The target was the schizont-infected cell agglutination extracellular alpha domain-containing protein from Pelobates cultripes.

Target sequence: MPHSPASDGPAESELIENKSLHTMLQDLKASLRADFSQMATELCRNIHDEGGRTSNLKTKTEELCSAHNEVVDKLQRQEEEQAAMQQKMADMEDRSQRNNIRFCGIADTITAEAHLDNTA

Starting minibinder: MSIEEQKERLEELIEEAKEILSEIPEGDEQNKADYRHAIALGEVVVEIGKERLLRQIISDMEIFMEVDELLN

Folding the sequences together gives this model.
């Protein structure tokens, strides 16, 4: 058993020691990425439900959904790699399901207020 | 700031982001994905024209690109 506290795993000290201004800016950038994802999810749901108002809006929405899926896919791959490393260290597979593998995209219900007949 | 002025501002940010995207090196695929995401989102919001969405994306893109500049 390594010298770290029992239940949190061995990566704790690595995370604490690498904090820097660069890391803070990376965290802020990730936070903004999450904001973009939240808006994209809402808009992609709304446009698909309404069947697209113009061909231009439909095309731009399709591009948005593709770009969003790319971001989600890359982040999911990173999480899978981290989980695989942690499972390799744990030797047993009975605990890994509760940790941090359970991110799913949310097919949320978007309000219909994004109708194109809004003012503009 | 009027909705039309907000659209103009967002269009400026989109063009700026496209220029940056074209310069992102081949191995930085996450950053490319982030810029494509923000650009595509901005273009949809320009078309929808809702003031709340315009205000939100303008602020987020300004901060995102400033942070990205500081990281380079």
């Amino acid at each position: 058993m390594p010298h770290s506290p029992a239940s949190d795993g061995p990566a704790e000290s690595e995370l604490i020691e690498n904090k820097s201004l660069h890391t803070m800016l990376q965290d802020l950038k990730a936070s903004l990425r999450a904001d973009f994802s939240q808006m994209a999810t809402e808009l992609c749901r709304n446009i698909h439900d309404e069947g697209g108002r113009t061909s231009n809006l439909k095309t731009k929405t399709e591009e948005l959904c593709s770009a969003h899926n790319e971001v989600v896919d890359k982040l999911q791959r990173q999480e899978e790699e981290q989980a695989a490393m942690q499972q390799k260290m744990a030797d047993m597979e009975d605990r890994s399901q509760r940790n941090n593998i359970r991110f799913c995209g949310i097919a949320d219900t978007i309000t219909a207020e994004a109708h194109l007949d809004n003012t503009a | 700031m009027s909705i039309e002025e907000q659209k103009e501002r967002l269009e400026e940010l989109i063009e700026e982001a496209k220029e940056i995207l074209s310069e992102i090196p081949e191995g930085d695929e996450q950053n490319k994905a982030d810029y494509r995401h923000a650009i595509a989102l901005g273009e949809v919001v320009v078309e929808i024209g809702k003031e709340r969405l315009l205000r939100q994306i303008i602020s987020d893109m300004e901060i995102f690109m400033e942070v990205d500049e500081l990281l380079n």

Every structure and binding effect here was computed, and none was measured.

The first candidate was Leu71Lys, which, per the model, probably impaired recognition of the target. On the binder's third helix, Leu71 had rested against the target's His22, Leu25, Gln26 and Lys29. Lysine gave up that packing and brought a positive charge near Lys29, likely a poor trade, so the starting design stayed.

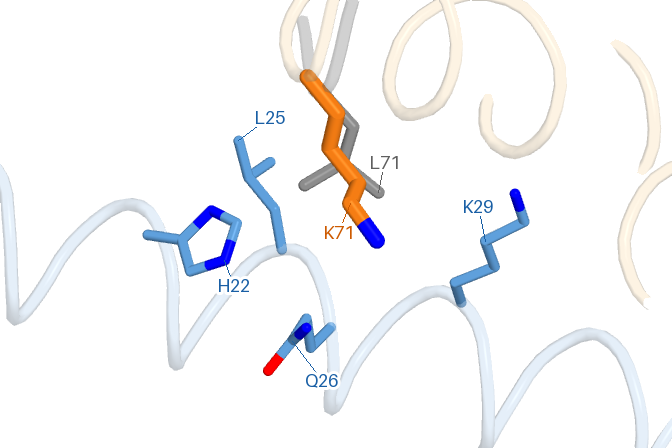
Leu71Lys beside the target's His22, Leu25, Gln26 and Lys29, with the old side chain gray, the new one orange and target residues blue. Here and below, any dashes link polar atoms that lie close in one sampled model; the text counts only contacts that most of the models share.

When His37Leu was made, predicted binding went up. On the binder's second helix, leucine kept histidine's contacts with the target's Phe36, Ala67, His68 and Val71, but lost Ser37, Ala40 and a hydrogen bond to His68. This largely nonpolar patch apparently preferred a hydrocarbon to a polar ring. The candidate became the best design so far.

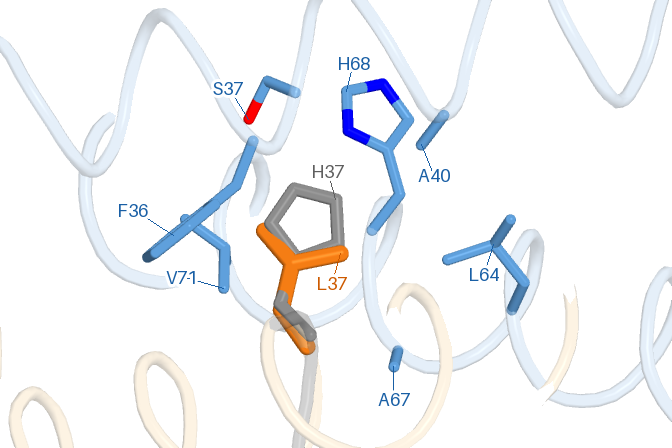
His37Leu among the target's Phe36, Ala67, His68 and Val71.

Introducing Ile63Ala gave essentially no shift in predicted binding. Alanine still touched the target's Leu32 from the third helix, suggesting that the extra bulk contributed little. Isoleucine was retained.

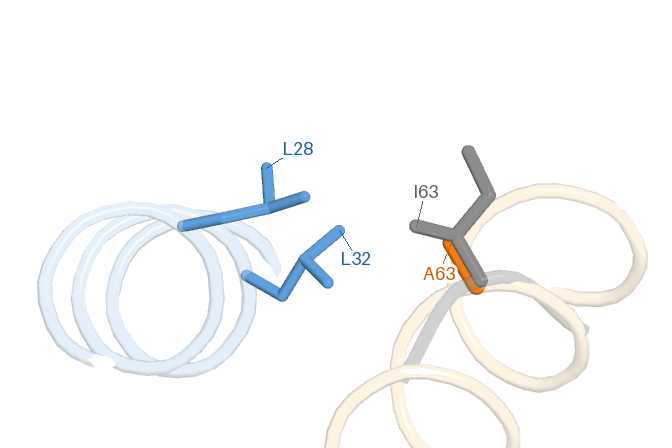
Ile63Ala near the target's Leu28 and Leu32.

With Glu29Lys, Val44Arg and Phe64His together, computed affinity came out far behind the best design so far, and the model could not place the binder reliably. The original residues had met the target's Lys74, its Lys60 and Leu64, and its Lys29, Leu32 and Phe36, respectively. Positive charges beside lysines and a more polar ring were all plausible liabilities, but the blame could not be divided.

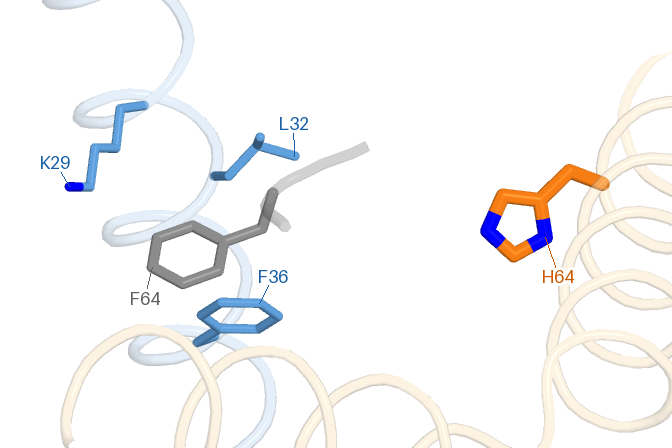
Phe64His, laid onto the earlier pose, with the target's Lys29, Leu32 and Phe36.

Leu41Phe yielded a much looser predicted binder, with no dependable arrangement on the target. The second helix's Leu41 had nestled among the target's Phe36, Met39 and Leu64. Phenylalanine is hydrophobic too, so its larger, rigid ring was presumably the problem.

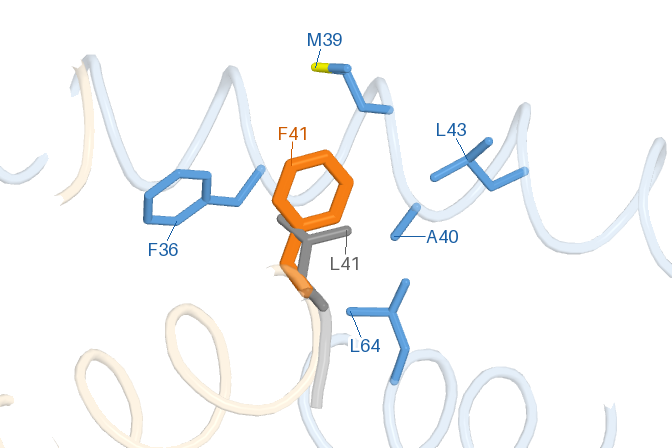
Leu41Phe among the target's Phe36, Met39 and Leu64.

According to the model, Glu29Val probably weakened recognition. Valine touched the target's Lys74 just as glutamate had, so the contacts alone did not explain the decline. Losing a negative charge near that lysine may have mattered.

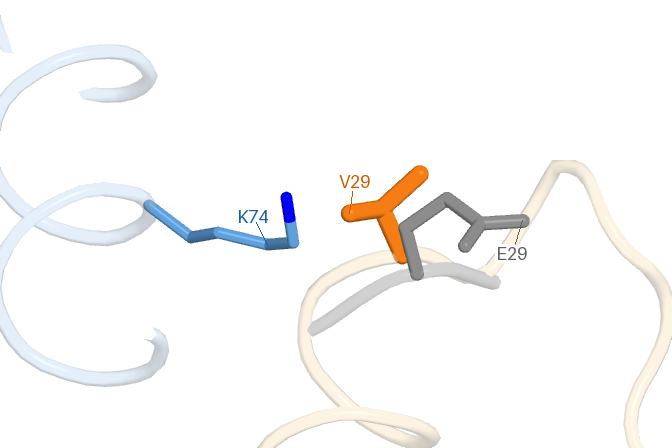
Glu29Val next to the target's Lys74.

With Asp34Gln, predicted binding went sharply down, and the placement became uncertain. From the second helix, Asp34 had formed a salt bridge with the target's Arg33. Glutamine is longer and neutral, so the result suggested that this charge pair helped anchor the binder.

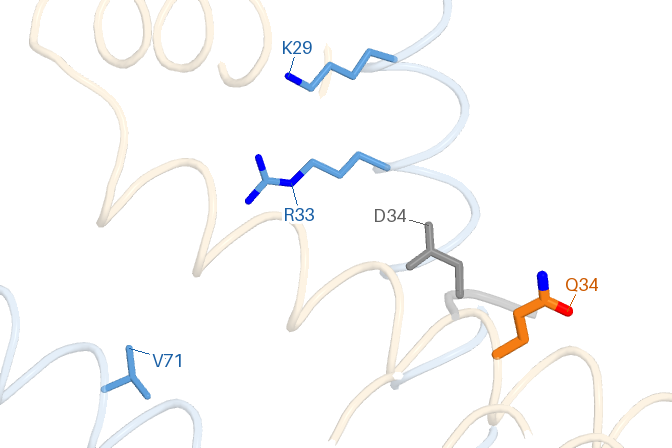
Asp34Gln near the target's Lys29, Arg33 and Val71.

Introducing Glu47Ile, Arg52Tyr and Phe64Tyr brought a decline in modelled binding. Ile47 still touched the target's Leu57 and Lys60 but lost glutamate's hydrogen bond to Asn56. Tyr52 gave up arginine's salt bridge with the target's Glu42 and found no lasting partner, while Tyr64 kept phenylalanine's neighbors. The lost polar contacts were reasonable suspects, though no edit was tested alone.

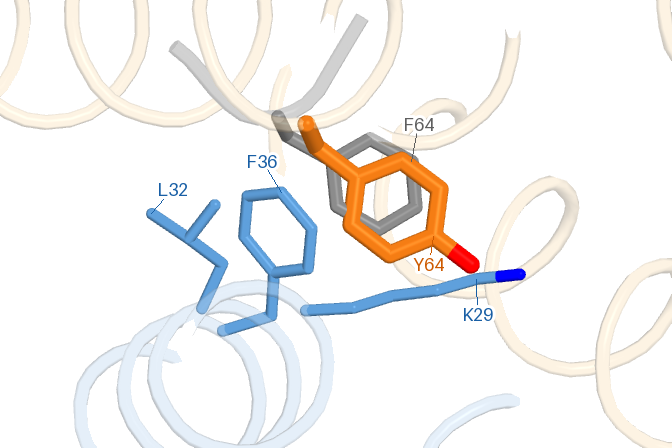
Phe64Tyr against the target's Lys29, Leu32 and Phe36.

The predicted affinity of Met61Asp fell far behind, and no trustworthy complex emerged. Met61, on the third helix, had leaned against the target's Phe36. Covering that ring with a short, charged side chain would likely cost hydration without restoring the packing.

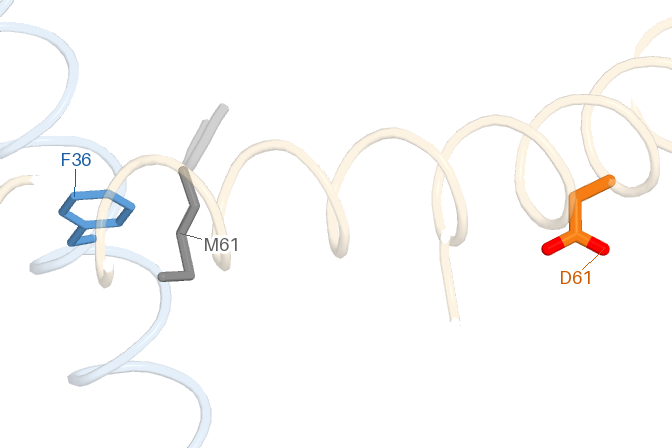
Met61Asp, laid onto the earlier pose, beside the target's Phe36.

Glu29Tyr made for a much looser binder in the model, which could not settle on a placement. Like valine, tyrosine removed the negative charge beside the target's Lys74. Its bulk may have added to the cost, but there were no reliable contacts to check.

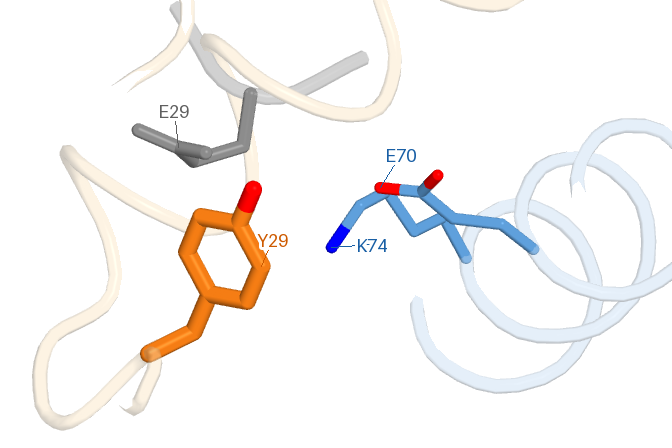
Glu29Tyr, laid onto the earlier pose, near the target's Glu70 and Lys74.

Per the model, Val44Ile probably impaired recognition. Valine, on the second helix, had touched the target's Lys60 and Leu64, whereas isoleucine kept only Leu64. A larger side chain making less contact suggested a snug space, unsuited to even one more carbon.

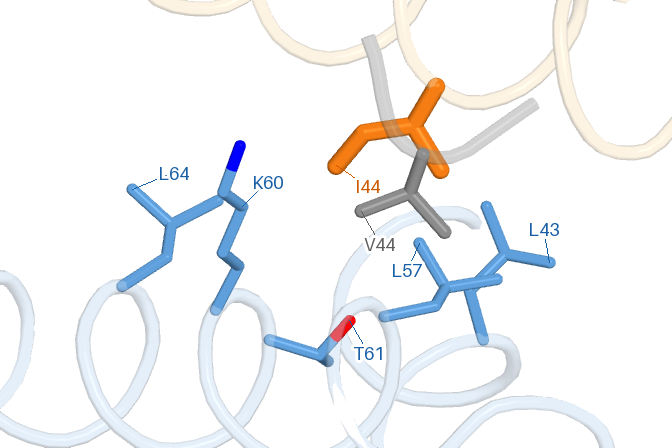
Val44Ile beside the target's Lys60 and Leu64.

When Asp34Gln, Gln56Glu and Asp68Lys were combined, predicted binding dropped steeply, leaving no credible docking arrangement. The edits removed the acidic partners of the target's Arg33 and Lys29 and put a charge where Gln56 had touched the target's Met39. Asp34Gln had already been severely damaging alone, so little could be learned about the others.

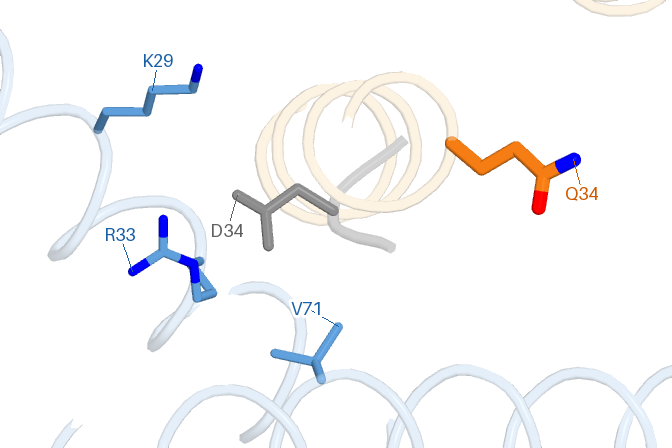
Asp34Gln, laid onto the earlier pose, near the target's Lys29, Arg33 and Val71.

Introducing Leu41Ala produced a decline in predicted binding. Alanine lost the target's Phe36 and Met39 and only grazed Leu64. New contacts from the binder's Glu43 to the target's Lys60, and from Val44 to the target's Leu43, evidently did not compensate. With phenylalanine also disfavored, this site seemed to need leucine's size and shape.

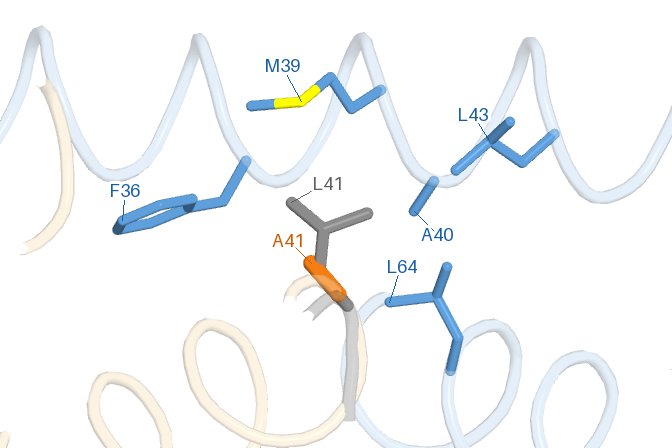
Leu41Ala among the target's Phe36, Met39 and Leu64.

The computed affinity of Gln30Met came out ahead of the best design so far. On the second helix, glutamine had been touching only the target's Leu75, while methionine also reached Arg33, Val71 and Lys74. Its flexible, nonpolar chain probably suited both the hydrophobic residues and the hydrocarbon stems of the charged ones. This edit was carried forward alongside His37Leu.

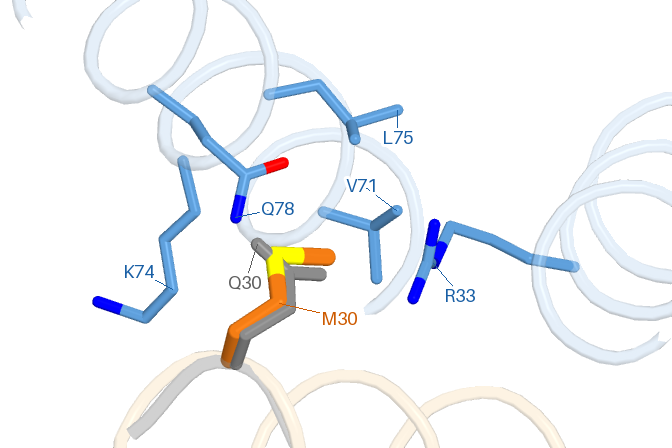
Gln30Met among the target's Arg33, Val71, Lys74 and Leu75.

Arg36Gln, Leu37Tyr and Leu41Phe together yielded a far looser predicted binder, whose position was unresolved. They removed Arg36's salt bridge with the target's Glu70 and replaced the leucines beside the target's Phe36 with rings. Leu41Phe had caused a similar collapse alone and could have accounted for this one.

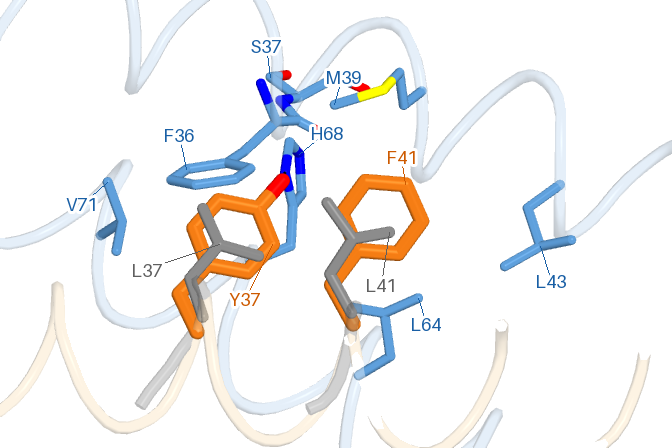
Leu37Tyr and Leu41Phe near the target's Phe36, Met39, Leu64 and His68.

In the model, Ile57Leu, Met61Ile and Phe64Trp together probably enhanced recognition. Along the third helix, Leu57 kept the target's Met39 and added Phe36, and Ile61 stayed against Phe36. Trp64 retained the target's Lys29, Leu32 and Phe36 while reaching Arg33. Fuller hydrophobic coverage may have outweighed the loss of the binder's Asn31 hydrogen bond to Lys29 and its Ile48 contact with the target's Leu43. No single edit could be credited, and all three were kept.

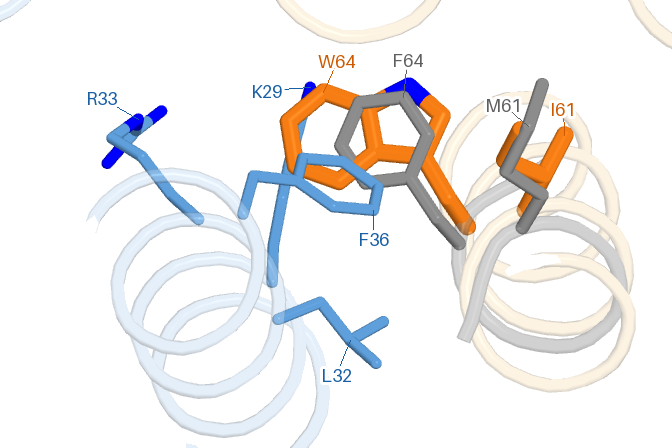
Phe64Trp and Met61Ile with the target's Lys29, Leu32, Arg33 and Phe36.

When Leu37Tyr was made alone, predicted binding went down. Tyrosine kept leucine's partners, added the target's Leu64, and formed hydrogen bonds to His68 and the backbone of Ser37. Neighboring binder residues gained contact with the target's Leu43, but the binder's Met30 lost Arg33, and Asp60 and Ile61 lost Phe36. The bigger ring may have shifted the binder at the expense of more valuable packing.

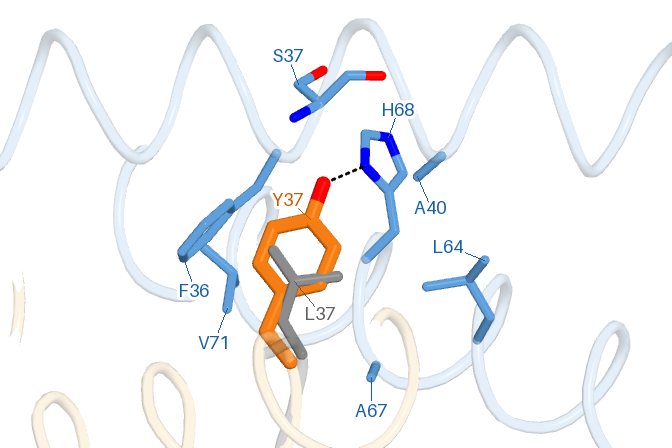
Leu37Tyr among the target's Phe36, Ser37, Leu64 and His68.

Introducing Trp64Asp brought a large decline in predicted binding, with no convincing complex. Tryptophan had covered the target's Lys29, Leu32, Arg33 and Phe36. Aspartate might have paired with the basic residues, but it could not cover the nonpolar surface between them, which apparently mattered more.

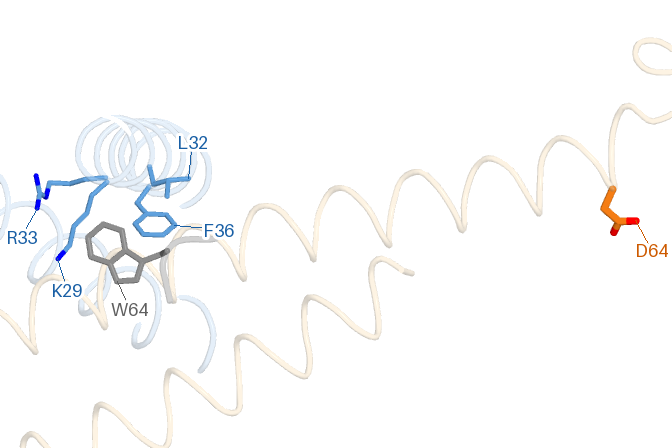
Trp64Asp, laid onto the earlier pose, beside the target's Lys29, Leu32, Arg33 and Phe36.

The best design overall therefore carried Gln30Met, His37Leu, Ile57Leu, Met61Ile and Phe64Trp. It was predicted to bind far better than the starting design, with a confidently modelled interface.

Final sequence: MSIEEQKERLEELIEEAKEILSEIPEGDEMNKADYRLAIALGEVVVEIGKERLLRQLISDIEIWMEVDELLN

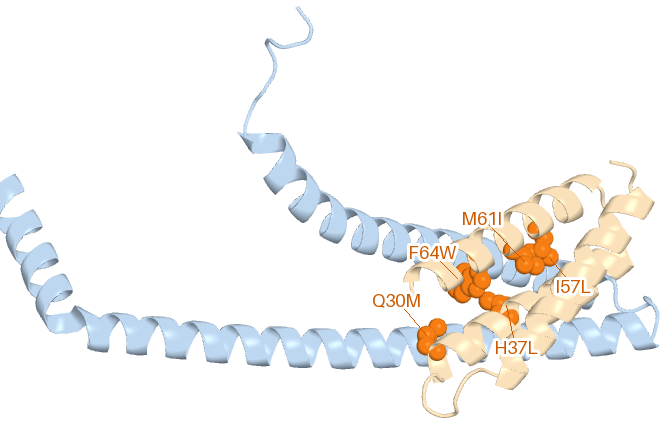
The final complex, with the target pale blue, the binder pale orange and the changed side chains as orange spheres.

So what did this target want? The predictions favored a closely fitted hydrophobic core around its Phe36. That meant leucine at binder positions 37 and 41, valine at 44, and, as a group, leucine at 57, isoleucine at 61 and tryptophan at 64. Toward the ends, they favored the binder's Met30 against the target's Val71 and Leu75, and the binder's Leu71 against the target's Leu25. Binder position 63 tolerated a smaller side chain.

Around that core, the predictions favored keeping the binder's Asp34 opposite Arg33 and its Glu29 near Lys74. The binder's Arg36, Glu47 and Asp68 also made salt bridges, to the target's Glu70, Lys60 and Lys29, though none was tested alone. The changes to avoid were aspartate at binder positions 61 or 64, lysine at 71, polar rings at 37, resizing 41 and enlarging 44. Extra hydrogen bonds were no guarantee of better predicted binding, and the fit of the nonpolar side chains seemed to count for more.